# Editing a nanobody interface against an Hpt domain

The target, an Hpt domain-containing protein from Micrococcaceae: MPEEALFDPQIIHTLAANLGNKALAYRFLSDYLDLLPRRKSRIIDALGDRDPEVAMDAILSLKITSAMVGAQDAENRCRILQSLVTQGNLGTAALEATALGNSIDALAADAQQILTFHDLLSPGGG

The starting binder, a nanobody of 118 residues: QVQLQESGGGLVQAGGSLRLSCAASGTDESPKLMGWYRQAPGKERELVAGILLDVLTIYADSVKSRFTISRDNAKNTVYLQMNSLKPEDTAVYYCAADFFKGDGLDYWGQGTQVTVSS

In silico complex, binder last:
């Protein structure tokens, strides 16, 4: 199993079990993926603007939703970013945010295949 | 305009309990995700508990089994029941909400102080 396969199909099974509802799990995953580009950009832009308050807000938002969907690599990268911003290490945080952006792009690509397959079998429901 | 208002903070002895409330106003929509964060002086703001819809919960390791997050969607209110409180739980507690409409945790409350004395 490739290490940077950031969306493991087991994640959707685990999420469905935790939610007790397969359709809800796919809906949440779809919502999460739809928001990723804007939320990624907000982190990168806030760090580029040297705005630690906005950066922290954006980081915490992505961190909790990544934790809940089971996107463990994204959550871990957000944890690292949070620590760097708290320490005032905004230059290092900006570098780590680039790595997060790459991780998110890979996640979105992997997960889109799963969502497309699900839509073909049961669009709008589980 | 969405506003979050925390209540229920205060001074309590170690081993005691408090229940925090966070009411969302200024919208008829329910947030998809609500959470409680805390921050002590000199420390980073940390997630205490989060609830997605009214089903999936997560907790910080330091509060598991002692704290319970719950939600009343009819009142647009989230609760944090805090039992077996320790001096280490002393912090300002913040409520936050995400409607899944854009920029993330767009709404934060002003915070409520919880002080746990020995």
């Amino acid at each position: 199993m490739p290490e940077e396969a950031l969306f493991d199909p087991q994640i959707i099974h685990t999420l469905a079990a935790n939610l007790g509802n397969k359709a809800l799990a796919y809906r949440f995953l779809s919502d999460y993926l739809d928001l990723l580009p804007r939320r990624k950009s907000r982190i990168i832009d806030a760090l580029g603007d040297r705005d630690p308050e906005v950066a922290m807000d954006a980081i915490l938002s992505l961190k909790i939703t990544s934790a809940m969907v089971g996107a463990q690599d994204a959550e871990n990268r957000c944890r690292i970013l949070q620590s760097l911003v708290t320490q005032g290490n905004l230059g290092t945080a900006a570098l780590e945010a680039t790595a997060l952006g790459n991780s998110i792009d890979a996640l979105a690509a992997d997960a889109q295949q799963i969502l497309t397959f699900h839509d073909l079998l049961s669009p709008g429901g589980g | 305009q969405v506003q979050l208002q925390e209540s229920g903070g205060g001074l309590v002895q170690a081993g005691g309990s408090l229940r925090l409330s966070c009411a969302a106003s200024g919208t008829d929509e329910s947030p998809k995700l609500m959470g409680w964060y805390r921050q002590a002086p000199g420390k980073e703001r940390e997630l205490v508990a989060g609830i997605l819809l009214d089903v999936l919960t997560i907790y910080a390791d330091s509060v598991k089994s002692r704290f319970t997050i719950s939600r009343d969607n009819a009142k647009n209110t989230v609760y944090l029941q805090m039992n077996s409180l320790k001096p280490e739980d002393t912090a300002v507690y913040y409520c936050a909400a995400d409607f899944f409409k854009g920029d993330g945790l767009d709404y934060w409350g002003q915070g409520t102080q919880v002080t746990v004395s020995s």

The site lay on the target's helices. It combined nonpolar residues, including Leu19, Phe28, Leu35, Leu60, Ile64 and Met68, with polar ones such as Asn18, Asp31, Arg39 and Asp57. The nanobody met it with its three complementarity-determining loops (CDR1, CDR2 and CDR3) and part of its framework. Residues are numbered sequentially along each chain, not by an antibody scheme.

All structures, and all judgments of whether binding rose, fell or held, were computed rather than measured. Each variant carried one edit and was compared with the reference, the best design up to that point, which at first was the starting sequence.

## The loops facing Arg39 and Phe28

Asp98→Thr, in CDR3, was predicted to reduce affinity greatly compared with the reference. Asp98 had formed a salt bridge with the target's Arg39, a pairing that neutral threonine cannot reproduce. The variant could not be placed on the target with confidence, so its contacts were unknown. Loss of the charge pair was a plausible cause, though not a demonstrated one.

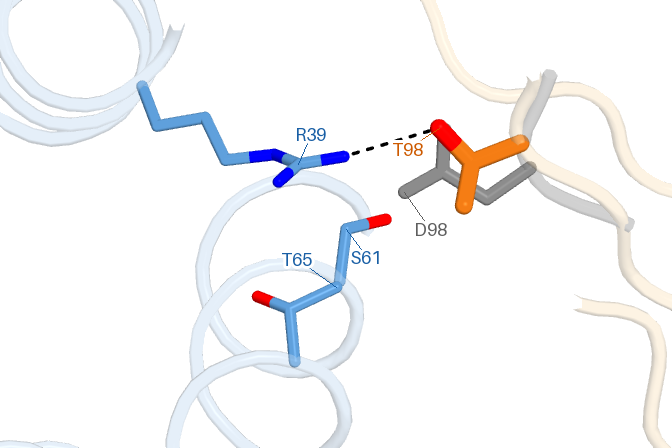
Asp98→Thr beside Arg39, Ser61 and Thr65, with the old side chain in gray, the new one in orange and the target's residues in blue. Only one of the repeated predictions is pictured each time, with dashes for its possible hydrogen bonds; the text counts only contacts that most of the models share.

After Leu52→Ile, in CDR2, predicted affinity was sharply reduced. Leucine had rested against both Phe28 and Met68 of the target, whereas isoleucine reached only Phe28. The binder's Leu53 gained a contact with Phe28, but its Leu56 lost Met68, and its Leu47 and Ile58 lost Ile64. Leucine and isoleucine are isomers, so shape rather than hydrophobicity probably made the difference, unsettling the packing nearby.

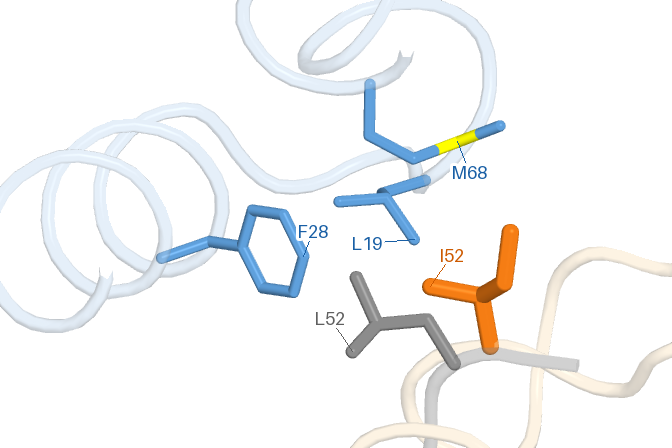
Leu52→Ile with the target's Leu19, Phe28 and Met68.

The modelled consequence of Leu53→Met, at the next CDR2 position, was preserved binding. The flexible methionine kept leucine's contact with the target's Leu24 and also reached Phe28. Elsewhere, the binder's Ile58 parted from Ile64, and its Asp103 lost a backbone hydrogen bond to Arg42. Gains and losses may have cancelled, and the reference stayed as it was.

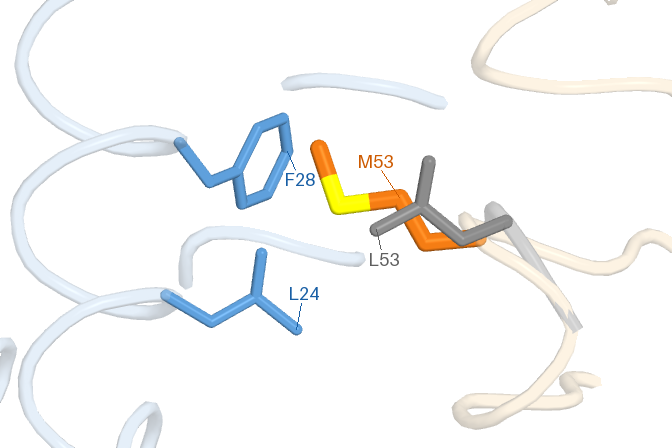
Leu53→Met with the target's Leu24 and Phe28.

## The CDR3 rim and the CDR1 contact

The Lys101→Trp variant, edited in CDR3, behaved in the model as a weaker binder. Lysine had only grazed the target's Leu35, Arg38 and Arg39, and tryptophan found no lasting contact at all. The large ring thus added no useful packing, although such faint contacts did not explain why the variant fell behind.

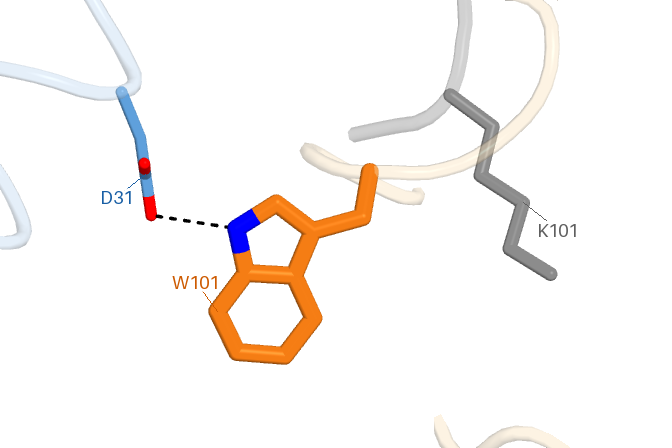
Lys101→Trp with the target's Asp31.

Leu33→Asp, in CDR1, was predicted to lower affinity by a large margin. Leucine had lain against the target's Ile64 and Met68, and with aspartate in its place no reliable arrangement of the complex emerged. The new contacts were therefore uncertain. A likely explanation was that this nonpolar patch needed a well-fitting hydrocarbon partner, while a carboxylate would have to shed water there with little compensation.

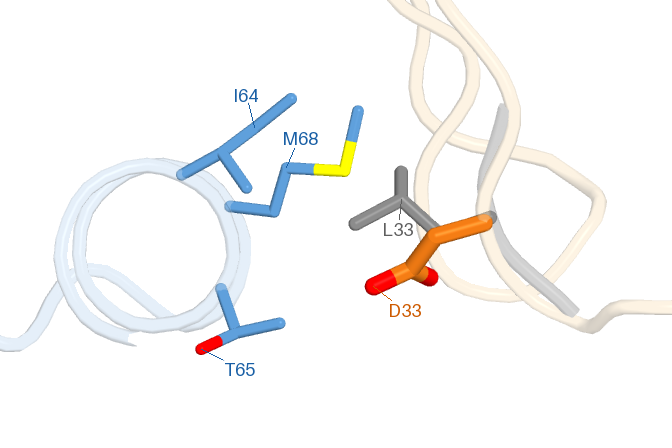
Leu33→Asp, laid onto the pose of the earlier design, with the target's Ile64, Thr65 and Met68.

## CDR2 along Asn18, Leu19 and Leu24

With Val55→Phe, in CDR2, computed affinity was reduced. Valine had touched the target's Leu19, and the larger ring touched Asn18 as well, but the binder's Leu56 lost its own contact with Asn18. Farther away, the binder's Tyr37 and Asp106 gained hydrogen bonds to the Leu60 backbone and to Ser61, respectively, while Asp103 lost its bond to Arg42 and Leu105 its packing against Ser61. The ring appeared to redistribute contacts more than add to them, and no single change accounted for the decline.

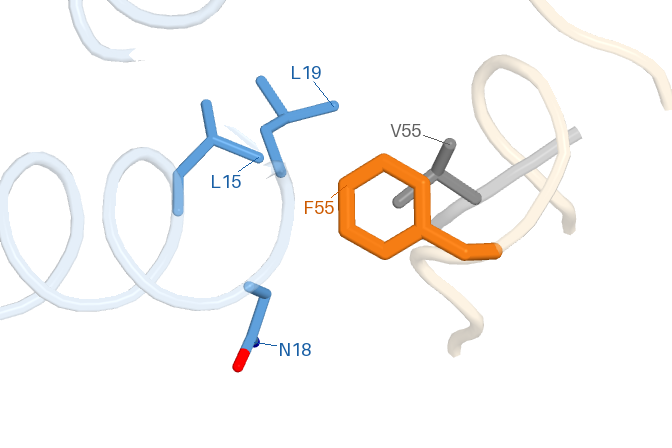
Val55→Phe with the target's Leu15, Asn18 and Leu19.

The predicted consequence of Leu53→Tyr was strengthened binding. Tyrosine retained the contact with the target's Leu24, added one with Phe28 and formed a hydrogen bond to Asp31. In CDR3, Gly104 gained a backbone hydrogen bond to the target's Arg39, and Asp106 lost its salt bridge with Arg42.

Methionine at this position had also reached Phe28, without any net benefit. The advantage therefore probably came from what was particular to tyrosine: a rigid ring to lie against nonpolar residues, tipped by a hydroxyl able to reach a carboxylate. This variant became the reference.

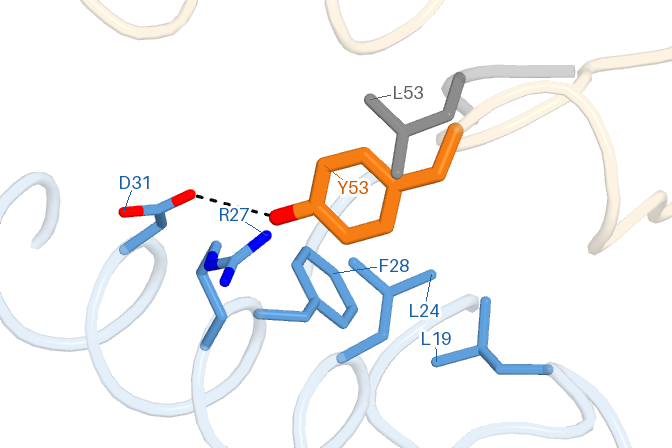
Leu53→Tyr with the target's Leu19, Leu24, Arg27, Phe28 and Asp31.

The Leu56→Tyr variant, also edited in CDR2, behaved as an improved binder in the prediction. Tyrosine preserved leucine's packing against the target's Asn18, Leu19 and Met68, and added hydrogen bonds to Asn18 and to the Met68 backbone. The binder's Leu33 lost contact with Met68, and the Gly104 bond to Arg39 disappeared. Satisfying polar groups while still covering nonpolar surface evidently outweighed those losses. This variant, carrying both Tyr53 and Tyr56, became the reference.

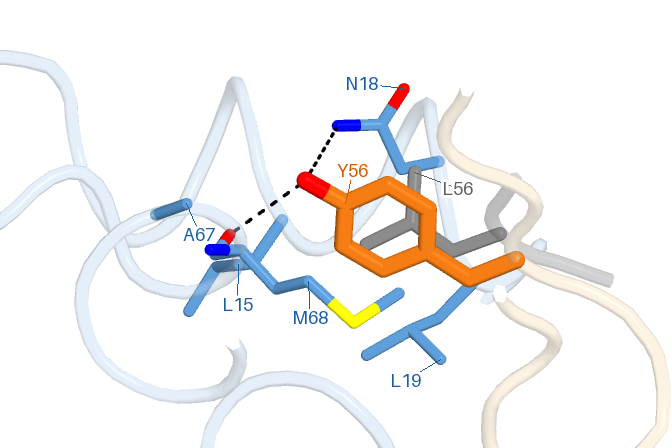
Leu56→Tyr with the target's Leu15, Asn18, Leu19, Ala67 and Met68.

## CDR3 and CDR1 around Thr65

Phe100→Tyr, in CDR3, was predicted to reduce affinity severely relative to the new reference. Phenylalanine had sat among the target's Phe28, Asp31, Leu35 and Thr65. Tyrosine lost Thr65, kept the others and gained no hydrogen bond. New contacts from the binder's Leu33 to Met68 and from its Tyr56 to Leu15 did not compensate. The added hydroxyl probably lacked room or a partner, in contrast to those at positions 53 and 56.

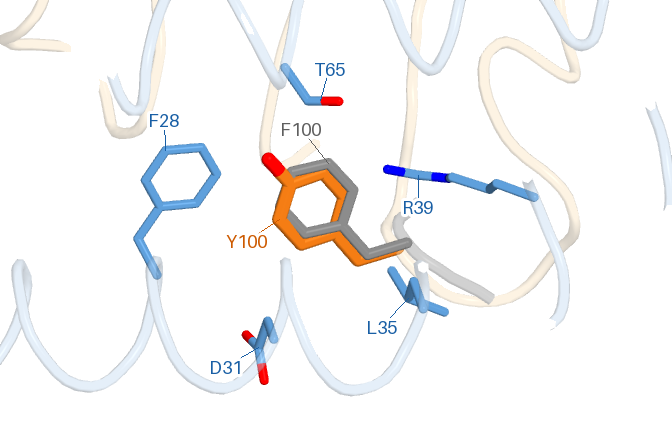
Phe100→Tyr with the target's Phe28, Asp31, Leu35, Arg39 and Thr65.

Expected affinity after Leu33→Pro was much reduced. In the reference, this CDR1 leucine leaned on the target's Ile64, but proline touched Met68 instead. Proline is shorter, restricts the backbone and has no amide hydrogen, so it may have altered the loop as well as uncovering Ile64. Together with the aspartate variant, it suggested that the position needed leucine's reach as well as its nonpolar character.

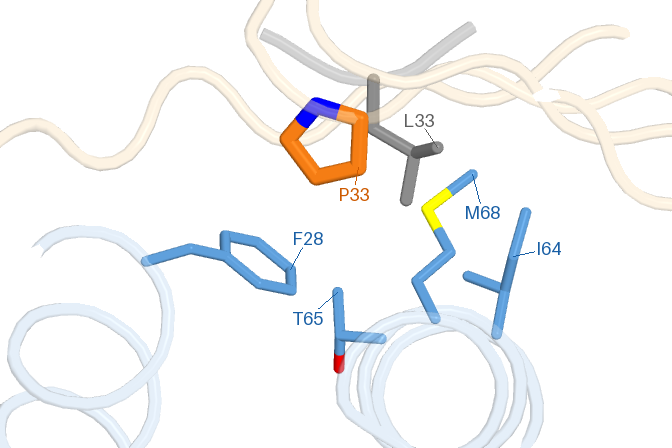
Leu33→Pro with the target's Phe28, Ile64, Thr65 and Met68.

The computed consequence of Asp98→Glu was greatly weakened binding. Glutamate kept the salt bridge with the target's Arg39 and even added a hydrogen bond to Ser61, so the contacts alone did not explain the result. The extra methylene may have strained the pairing or displaced CDR3. Since both threonine and glutamate fared poorly, the position seemed to require aspartate's short length along with its charge.

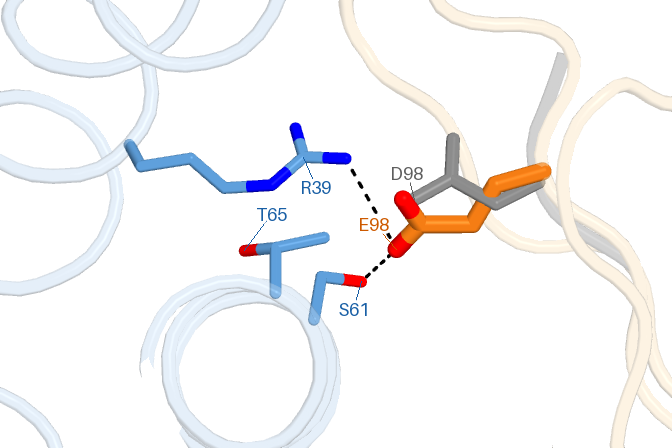
Asp98→Glu with the target's Arg39, Ser61 and Thr65.

## The Met68 surface and the periphery

The Ile58→Leu variant, edited in CDR2, behaved in the model as a binder equivalent to the reference. Either side chain lay against the target's Met68, and the binder's Leu33 regained its contact with that residue. Unlike position 52, this position seemed indifferent to where the side chain branched. With no clear gain, the edit was not carried forward.

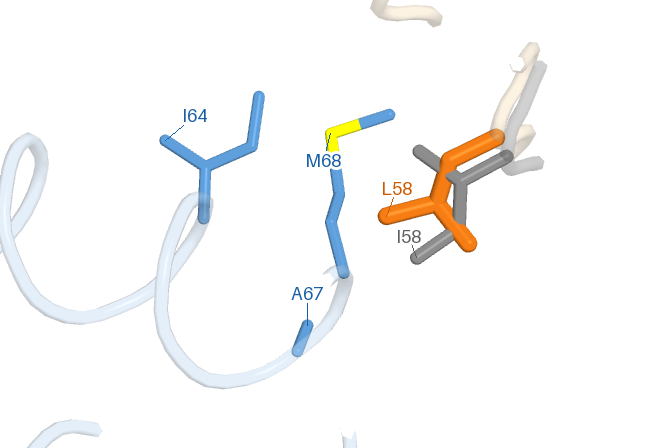
Ile58→Leu with the target's Ile64, Ala67 and Met68.

Gly50→Thr, in CDR2, was predicted to reduce affinity. Glycine had merely brushed the target's Ile64, while threonine pressed against both Ile64 and Met68. At the same time, the binder's Leu33 shifted from Ile64 to Met68. The new side chain may have crowded Leu33 off its partner, which would fit the proline variant, where position 33 made the same exchange and predicted binding also fell.

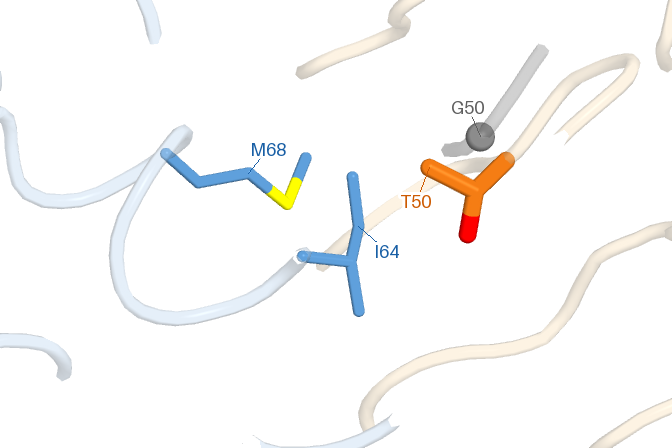
Gly50→Thr with the target's Ile64 and Met68.

After Lys101→Ser, predicted affinity was essentially unchanged. In this reference the CDR3 lysine had no persistent contact with the target, and serine only skimmed Leu35. Neither lysine's length nor its charge appeared necessary, although the tryptophan variant had shown that not every replacement was tolerated. The reference kept its lysine.

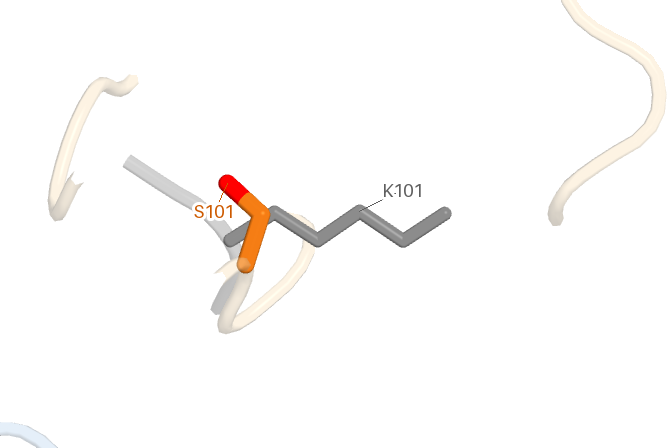
Lys101→Ser, with no target residue close enough to be drawn.

The modelled consequence of Leu52→Val was weakened binding. Valine still touched the target's Phe28 and Met68, as leucine had. Being one carbon smaller, it may have filled the space between them less well. Size could not be the whole explanation, because isoleucine had suffered more in the starting background. Both replacements branch next to the backbone, which may have suited this position poorly.

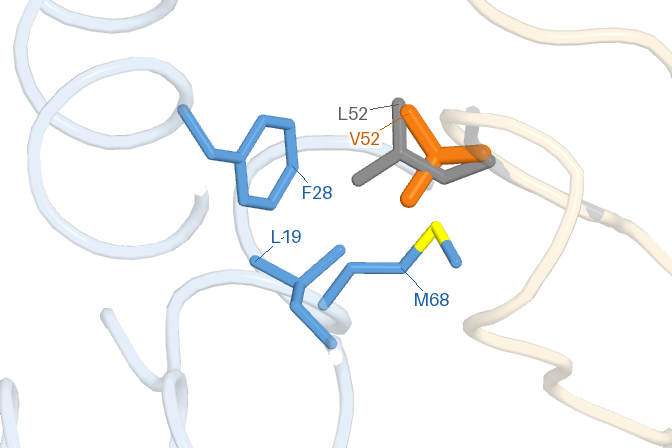
Leu52→Val with the target's Leu19, Phe28 and Met68.

The Leu52→Ser variant behaved as a severely compromised binder in the prediction. Serine remained against the target's Met68 but lost Phe28. A new hydrogen bond from the binder's Glu44 to Thr86 and a contact from its Tyr56 to Leu15 did not make up the difference. The small polar side chain probably left a gap in a nonpolar space. Both edits at position 52 that gave up Phe28 or Met68 carried large penalties, while valine, which kept the pair, carried a milder one.

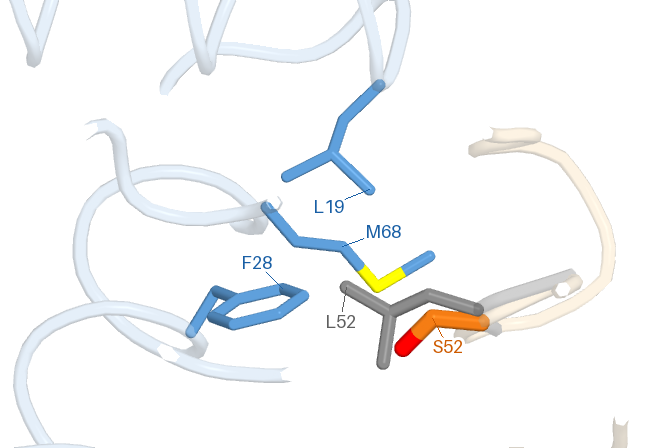
Leu52→Ser with the target's Leu19, Phe28 and Met68.

## What the target asks of a binder

The best design overall combined Leu53→Tyr and Leu56→Tyr, and it was predicted to bind far better than the starting nanobody.

Its sequence: QVQLQESGGGLVQAGGSLRLSCAASGTDESPKLMGWYRQAPGKERELVAGILYDVYTIYADSVKSRFTISRDNAKNTVYLQMNSLKPEDTAVYYCAADFFKGDGLDYWGQGTQVTVSS

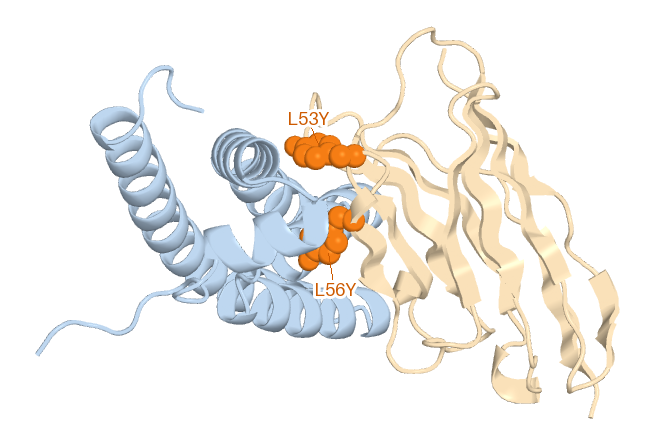
The whole final complex, with the target in pale blue, the binder in pale orange and the side chains that differ from the start as orange spheres.

The final interface was modelled with confidence. Beyond the loops, the binder's Tyr37 and Trp108 covered the target's Leu60, Leu47 met Ile64, and Glu44 lay against Gln82 and Thr86. Hydrogen bonds joined the binder's Arg45 to Gln82 and its Trp108 to Asp57. None of these framework positions was varied. Two like-charge pairs also remained untested: the binder's Lys32 near Arg27, and its Asp106 near Asp57.

The predictions favored closely fitted nonpolar side chains at the core: Leu33 on the target's Ile64, Leu52 between Phe28 and Met68, and Phe100 among Phe28, Leu35 and Thr65. They favored aspartate specifically at position 98, opposite Arg39. Where nonpolar surface adjoined polar groups, they favored tyrosine, with Tyr53 bonding to the target's Asp31 and Tyr56 to Asn18 and the Met68 backbone. Position 58 accepted isoleucine or leucine, and position 101 lysine or serine.

The predictions disfavored added bulk at binder positions 50, 55 and 101, polar groups without a partner in the core, and proline at position 33. Even conservative edits at positions 52, 98 and 100 were costly. Extra contacts alone were a poor guide: the predicted gains came from side chains that kept their existing packing and added hydrogen bonds to the target.